The starting design is a 70-residue helical minibinder that rests against a colicin D domain-containing protein from Gammaproteobacteria. All structures and binding effects described here are computed, and only experiments could confirm them.

Target sequence: MLSSPLDSGIFTRKQLLKKYQSHADDFGFAGRNANNTTLAEFRDKILEHLGSPSTIEKGVYHRYKGSKVFYNPDNNIVVVLKEDGMFLSGWYLEPGSKQEKTILRMRCFK

Starting binder sequence: MSERERLERILRAFEEALKTDRRRARRILAEGLARLGIEGLEELRRLYSSGSPEDARRSREVRRVFFASQ

Backbone model:
């Protein structure tokens, strides 16, 4: 099988596609079909989040043993990486939700 | 090659391209960052909090080019 340019660094095309279909609206992609262009833009949004000076590394997300949580308070978005550092998921934390409260309570790591 | 060295190469290539072709510089930056592992992305975040004037200038250029097209 041919590898994709989206299979590099912490990303696989498969995971980007899966999470695009679930969460891309949270990153500004509402109404845009998944394709190599939009998946690359989605990846770039994840990179922007992870590279942002406002993003705070939190502790392990309880659903994913060993995971790393990266929360940005400026837009209330979280990105989660697997134990091995590979991209797992990202989404918007609805204000007042149980999940938001959980993330806000988590220990910050520097 | 370490992730720190990989980041430095990406930033130098980005900065060189930025002198003449902003769109090419942005592509170099985006594609380079997409190849980094988490250690390299953590190094990028540390650049933002450095007290060094050189690091401040570099981080400002990265933010202007990479994030300005939102």
């Amino acid at each position: 099988m041919l590898s994709s340019p989206l299979d590099s660094g912490i990303f696989t095309r498969k995971q980007l596609l899966k999470k695009y279909q679930s969460h891309a609206d949270d990153f500004g992609f509402a109404g845009r079909n998944a394709n190599n262009t939009t998946l690359a833009e989605f990846r770039d949004k994840i990179l922007e989040h992870l590279g942002s000076p406002s993003t705070i590394e939190k502790g392990v997300y309880h659903r994913y043993k060993g995971s790393k949580v990266f929360y940005n308070p400026d837009n209330n978005i979280v990105v989660v990486l697997k134990e091995d550092g590979m991209f797992l998921s990202g989404w918007y934390l609805e204000p007042g939700s149980k999940q938001e409260k959980t993330i806000l309570r988590m220990r910050c790591f520097k | 090659m370490s992730e720190r060295e990989r980041l430095e190469r990406i930033l130098r290539a980005f900065e060189e391209a930025l002198k003449t072709d902003r769109r090419r510089a942005r592509r170099i930056l985006a594609e380079g960052l997409a190849r980094l592992g988490i250690e390299g992305l953590e190094e990028l975040r540390r650049l933002y909090s450095s007290g060094s004037p050189e690091d401040a200038r570099r981080s400002r250029e990265v933010r202007r080019v990479f994030f300005a097209s939102q």

In the binder's second helix, A34 touches target R43. In the third, I38 meets target G85, L41 lies against target I10 and L47, and R45 and Y48 hydrogen-bond to the backbone at the end of a target helix. In the fourth, R63 touches target P53, while F66 and F67 lean on target E48. Each step mutates the current lead, the best design so far, which at first is this one.

The first step is R45H. The binder's arginine hydrogen-bonds to the backbone of target L50 and touches target F70. The binder carrying R45H is predicted to underperform the current lead. It cannot be placed reliably on the target, so its contacts are unknown, but histidine may be too short to reach that backbone.

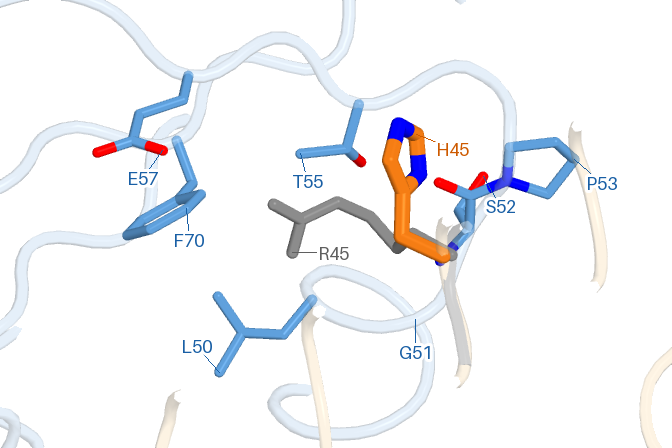
R45H laid onto the earlier pose near target L50 and F70, with the old side chain gray, the new one orange and target residues blue. Dashes in these pictures mark polar contacts in a single prediction; the text counts only contacts that most of the models share.

L41I alters the leucine lying against target I10 and L47. If it is made, predicted binding is comparable. The isoleucine touches target L50 instead. Elsewhere, binder R26 gains a salt bridge to target D44 and binder A34 a backbone hydrogen bond to target I10, while some packing against target R43 and P53 is lost. These changes may cancel, and leucine stays.

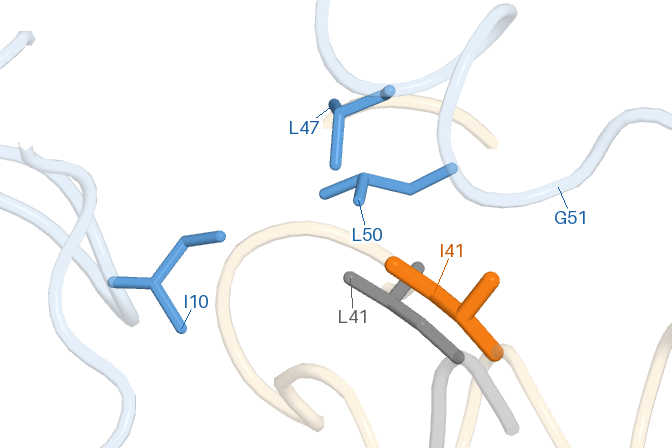
L41I among target I10, L47, L50 and G51.

F66Y adds a hydroxyl to the fourth-helix ring that leans on target E48. The computed consequence is that binding worsens. No dependable placement emerges to explain this, although a hydroxyl can be costly to bury without a hydrogen-bonding partner.

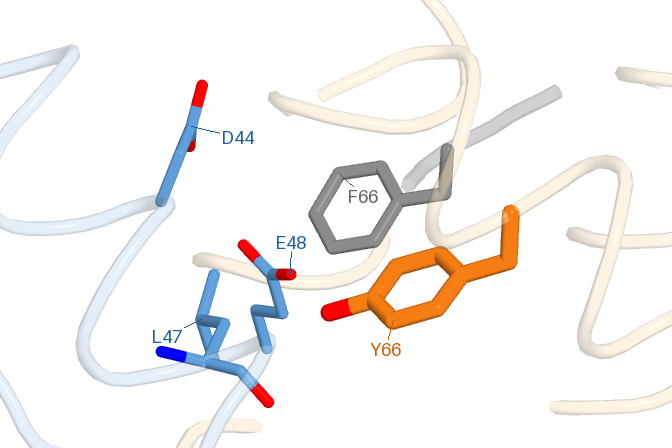
F66Y laid onto the earlier pose beside target D44, L47 and E48.

L36V shortens a second-helix residue that only grazes target G9 and I10. With this mutation, the binder is expected to bind about equally well. Valine brushes the same residues, suggesting that neither side chain contributes much, and the mutation is not kept.

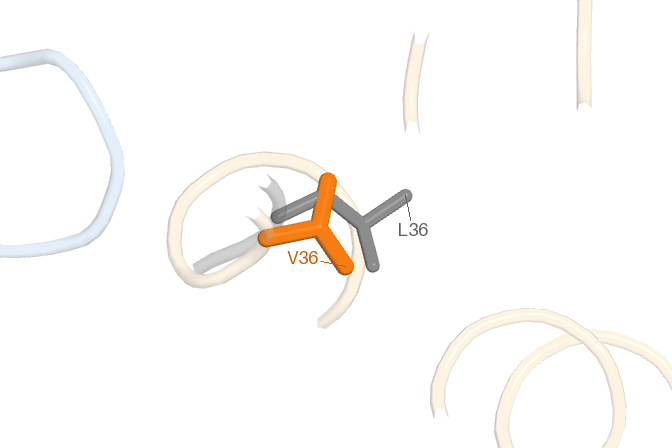
L36V, with no target residue close enough to be drawn.

E42R reverses the charge of a third-helix residue that has no stable contact with the target. Predicted affinity improves. The arginine forms a salt bridge with target E57, although it also approaches the positive target K68. Binder R26 pairs with target D44, and binder A34 trades its contact with target R43 for one with target F11 and a backbone hydrogen bond to target I10. The new attractions probably outweigh the repulsion, and E42R joins the current lead.

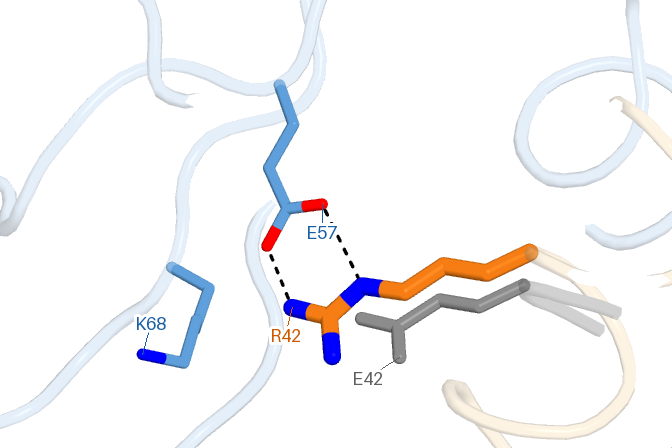
E42R near target E57 and K68.

F66I replaces the aromatic ring, which in the current lead covers target D44, L47 and E48. Taken on its own, it appears to disfavor binding in the model. Isoleucine retains only target E48, and binder R45 stops packing against target G51 and S52. The smaller, branched side chain probably cannot span the same surface.

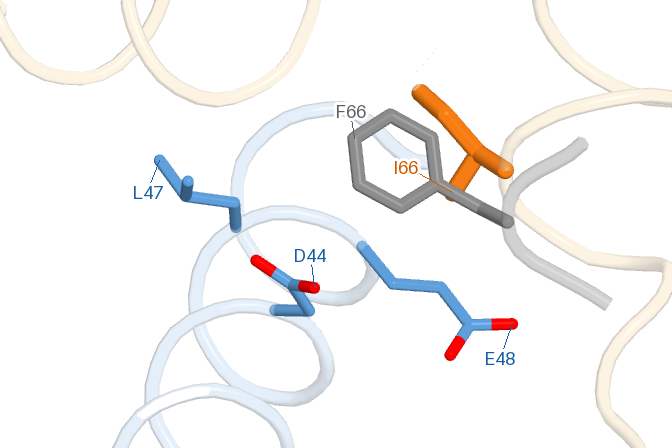
F66I beside target D44, L47 and E48.

A30L enlarges a second-helix alanine that scarcely reaches target R43, D44 and L47. The binder carrying it is predicted to outperform the current lead by a wide margin. Leucine settles against target D44, L47 and E48, apparently filling a gap; even acidic residues offer nonpolar carbons for packing. Binder R26 loses its bridge to target D44, but binder R42 now touches target F109, and binder R45 adds a hydrogen bond to the backbone of target S52. A30L is carried forward with E42R.

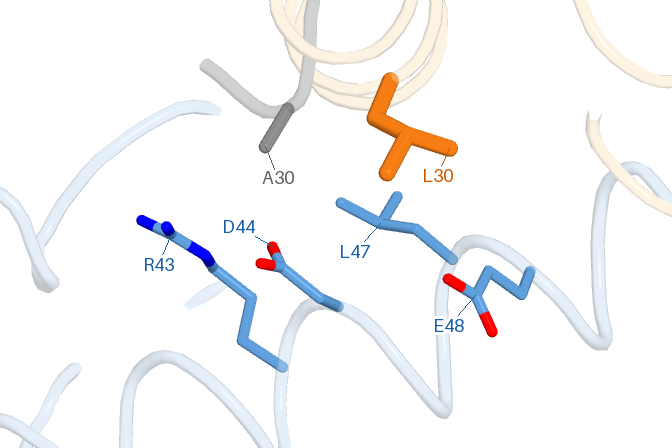
A30L facing target R43, D44, L47 and E48.

L30G removes the side chain now lying on target D44, L47 and E48. If it is made, binding is expected to be far poorer. Glycine makes only glancing contact, although binder L33 and L41 now meet target L47. As with alanine, the gap probably goes unfilled, and glycine may also loosen the helix.

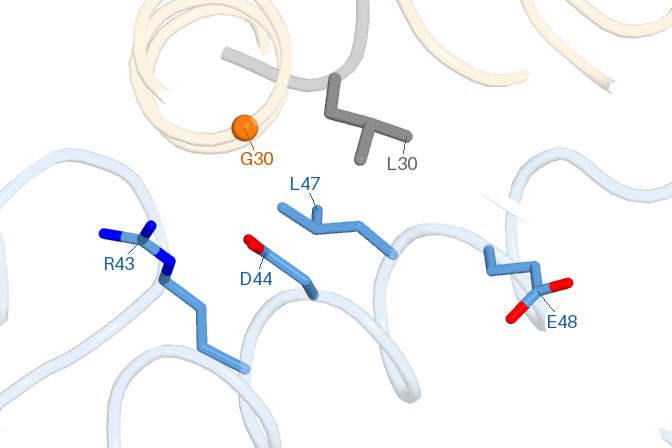
L30G facing target R43, D44, L47 and E48.

The next step tries F66I in the new background, where the ring touches target E48, G51, S52 and P53. The predicted consequence is again weaker binding. Isoleucine reaches only target E48, and binder R45 loses its hydrogen bond to target S52, although binder F67 gains contact there. In both backgrounds, the breadth of the ring seems to matter.

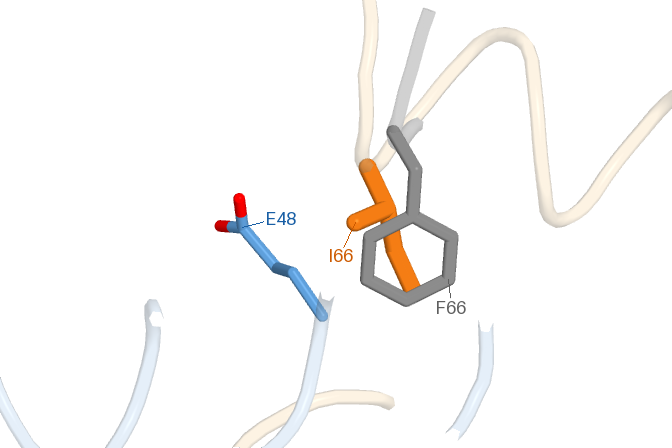
F66I near target E48, with the old binder laid onto the new pose.

R6K exchanges positive residues in the first helix, at a position with no lasting target contact. With this mutation, the prediction is that the binder probably binds worse. Lysine has no lasting contact either, so the interface does not explain this uncertain result. Arginine stays.

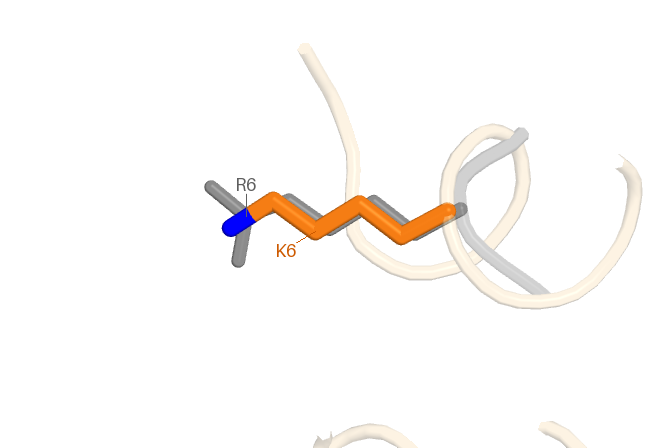
R6K, with no target residue near enough to be drawn.

Y48D replaces the third-helix tyrosine that hydrogen-bonds to the backbone of target G51 and rests on target P53. Computed affinity falls sharply. Aspartate still touches the proline but loses the hydrogen bond. Binder R45 gains a salt bridge to target E57 while giving up its bond to target S52. A short carboxylate is presumably a poor substitute for a ring that both covers proline and carries a hydrogen-bond donor.

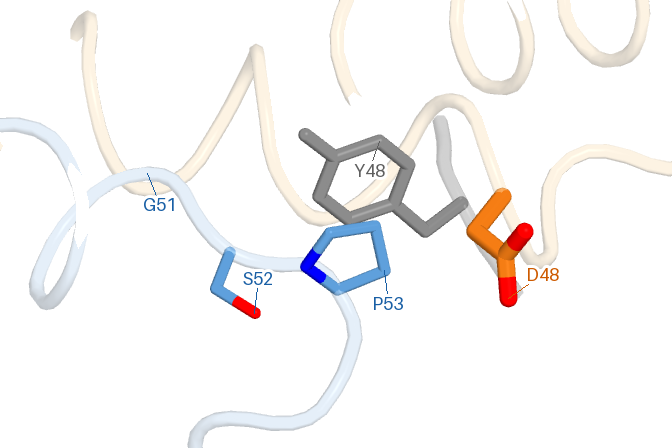
Y48D beside target G51, S52 and P53.

A34I enlarges an alanine that touches target L47 and shares a backbone hydrogen bond with target I10. Taken alone, it appears to disfavor modelled binding strongly. Isoleucine keeps those interactions and adds contacts with target S8 and R43, but binder L30 comes away from target E48. The extra bulk may wedge the helices apart, so more contacts need not mean a better fit.

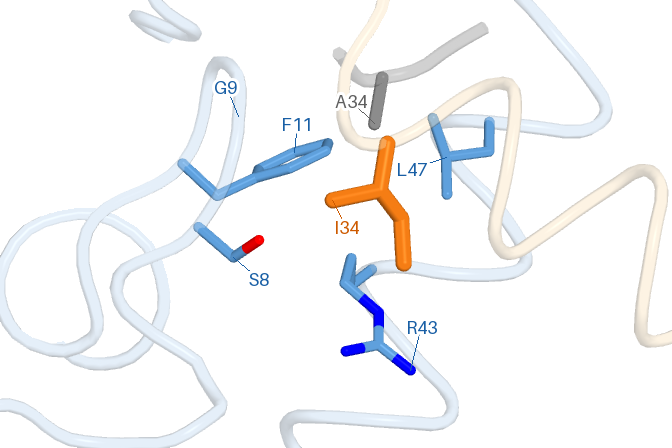
A34I among target S8, G9, F11, R43 and L47.

R42H changes the arginine that pairs with target E57, touches target F109 and lies near target K68. This variant is predicted to underperform the current lead. Histidine hydrogen-bonds to target E57, but the salt bridge and the contact with target F109 are gone. Being shorter and mostly neutral, it probably supplies only part of the attraction.

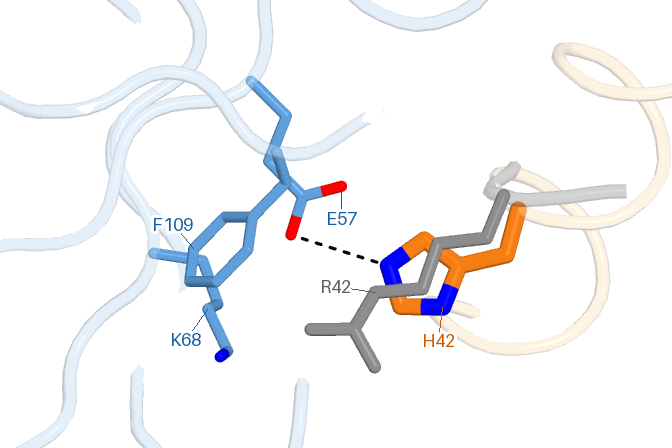
R42H near target E57, K68 and F109.

R42V puts a small nonpolar residue in place of the same link to target E57 and F109. If it is made, predicted binding is far poorer. Valine makes no stable target contact. Binder E31 gains a bridge to target R43, but binder L30 loses target E48, and binder A34 loses target I10 and L47. The series suggests that a salt bridge here serves better than a hydrogen bond, and a hydrogen bond better than no contact.

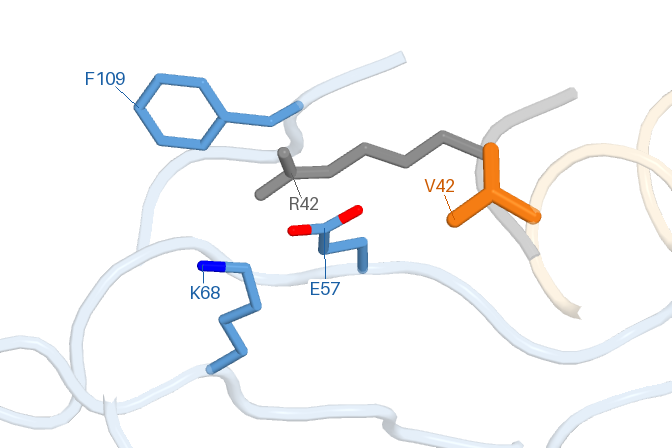
R42V near target E57, K68 and F109.

R45A truncates the arginine that now hydrogen-bonds to the backbone of target L50 and S52 and lies against target T55. The computed consequence is a large loss of binding. Alanine holds no steady contact, the binder shifts, and its L30 and A34 lose interactions too. Together with R45H, this suggests that arginine's reach and donor groups anchor the binder on the carbonyls exposed where the target helix ends.

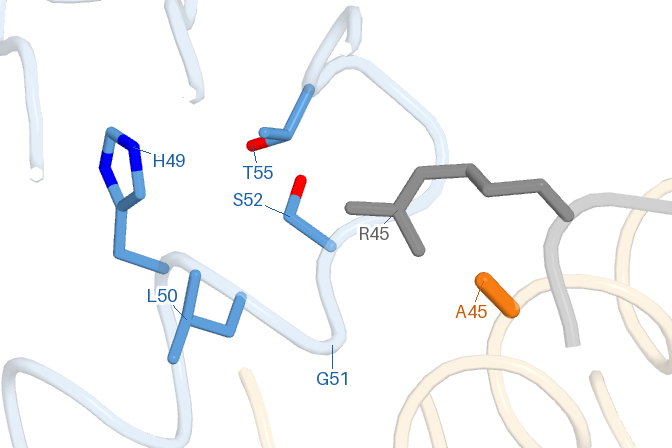
R45A beside target L50, G51, S52 and T55.

R26I replaces a second-helix arginine that, in the current lead, forms a salt bridge with target E48. With it, the binder is expected to bind much worse. Isoleucine finds no stable partner, binder L30 loses target E48, and binder L44 loses target G51. The charge pair probably helps hold the neighboring packing in place.

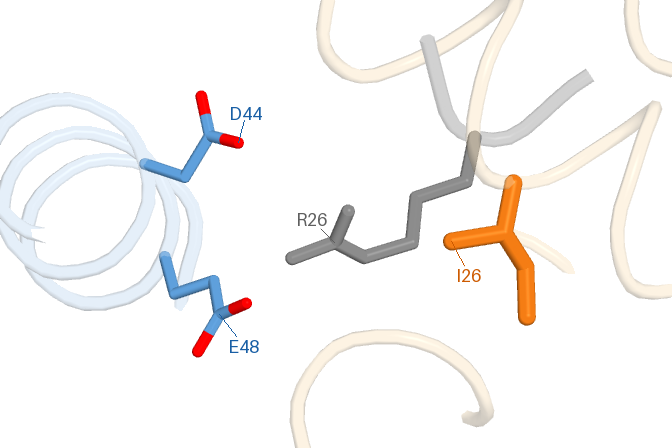
R26I opposite target D44 and E48.

L41Y introduces an aromatic ring where leucine now touches target L50. Predicted affinity drops steeply. Tyrosine reaches both target I10 and L50, but binder L30 parts from target E48 and binder R42 from target F109. Since isoleucine is tolerated in the starting design, tyrosine is probably too large or too polar for this space.

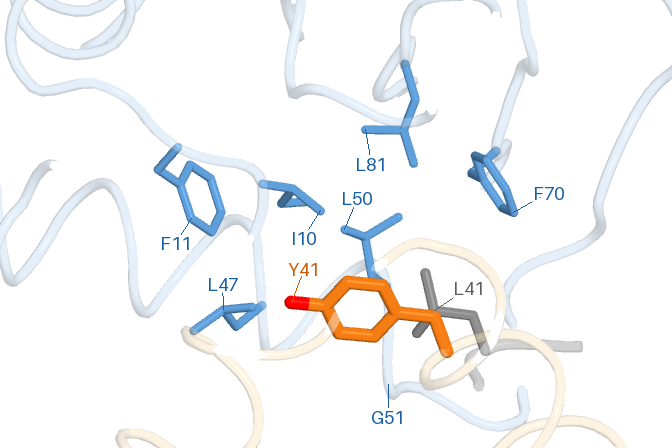
L41Y among target I10, L47, L50, F70 and L81.

E31D shortens a second-helix glutamate that has no steady partner on the target. Taken on its own, it appears to favor binding in the model. Aspartate forms a salt bridge with target R43, and binder R42 no longer sits close to target K68. The shorter, less flexible side chain may present its charge in a better position. The mutation is kept.

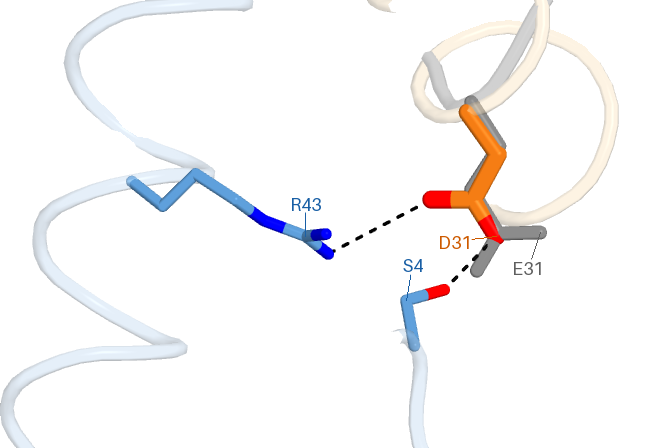
E31D near target S4 and R43.

The best design overall is A30L/E31D/E42R, which has a confidently modelled interface and is predicted to bind far better than the starting design.

Final binder sequence: MSERERLERILRAFEEALKTDRRRARRILLDGLARLGIEGLRELRRLYSSGSPEDARRSREVRRVFFASQ

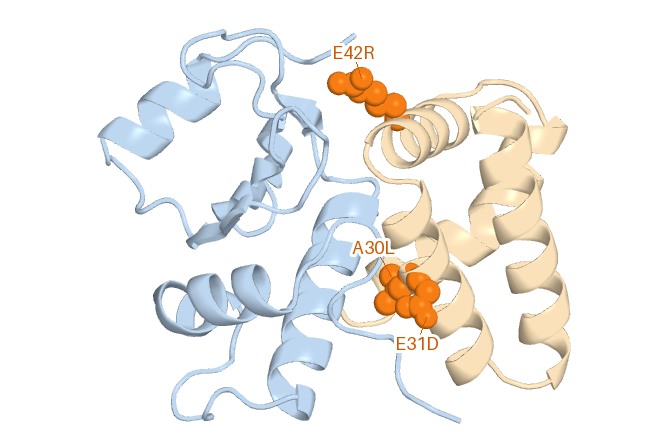
The final complex, with the target pale blue, the binder pale orange and the side chains of A30L/E31D/E42R as orange spheres.

For this target, the predictions favor a binder that fits closely along the helix from target R43 to G51 and the loop after it. On the binder, they favor leucine at position 30 to cover target D44 and L47, a small alanine at 34, leucine or isoleucine at 41, and phenylalanine at 66. Binder R45 and Y48 supply long hydrogen-bond donors for the backbone where the target helix ends. Around this center, complementary charges are preferred: binder R26 with target E48, binder D31 with target R43, and binder R42 with target E57. Binder R27 also pairs with target D44, although no step tests it.

The predictions disfavor leaving binder position 30 small, crowding 34 with isoleucine or 41 with tyrosine, and exchanging F66 for isoleucine or tyrosine. They also argue against shorter replacements for binder R26, R42, R45 and Y48, whose reach and polar groups appear to hold the packed center in place.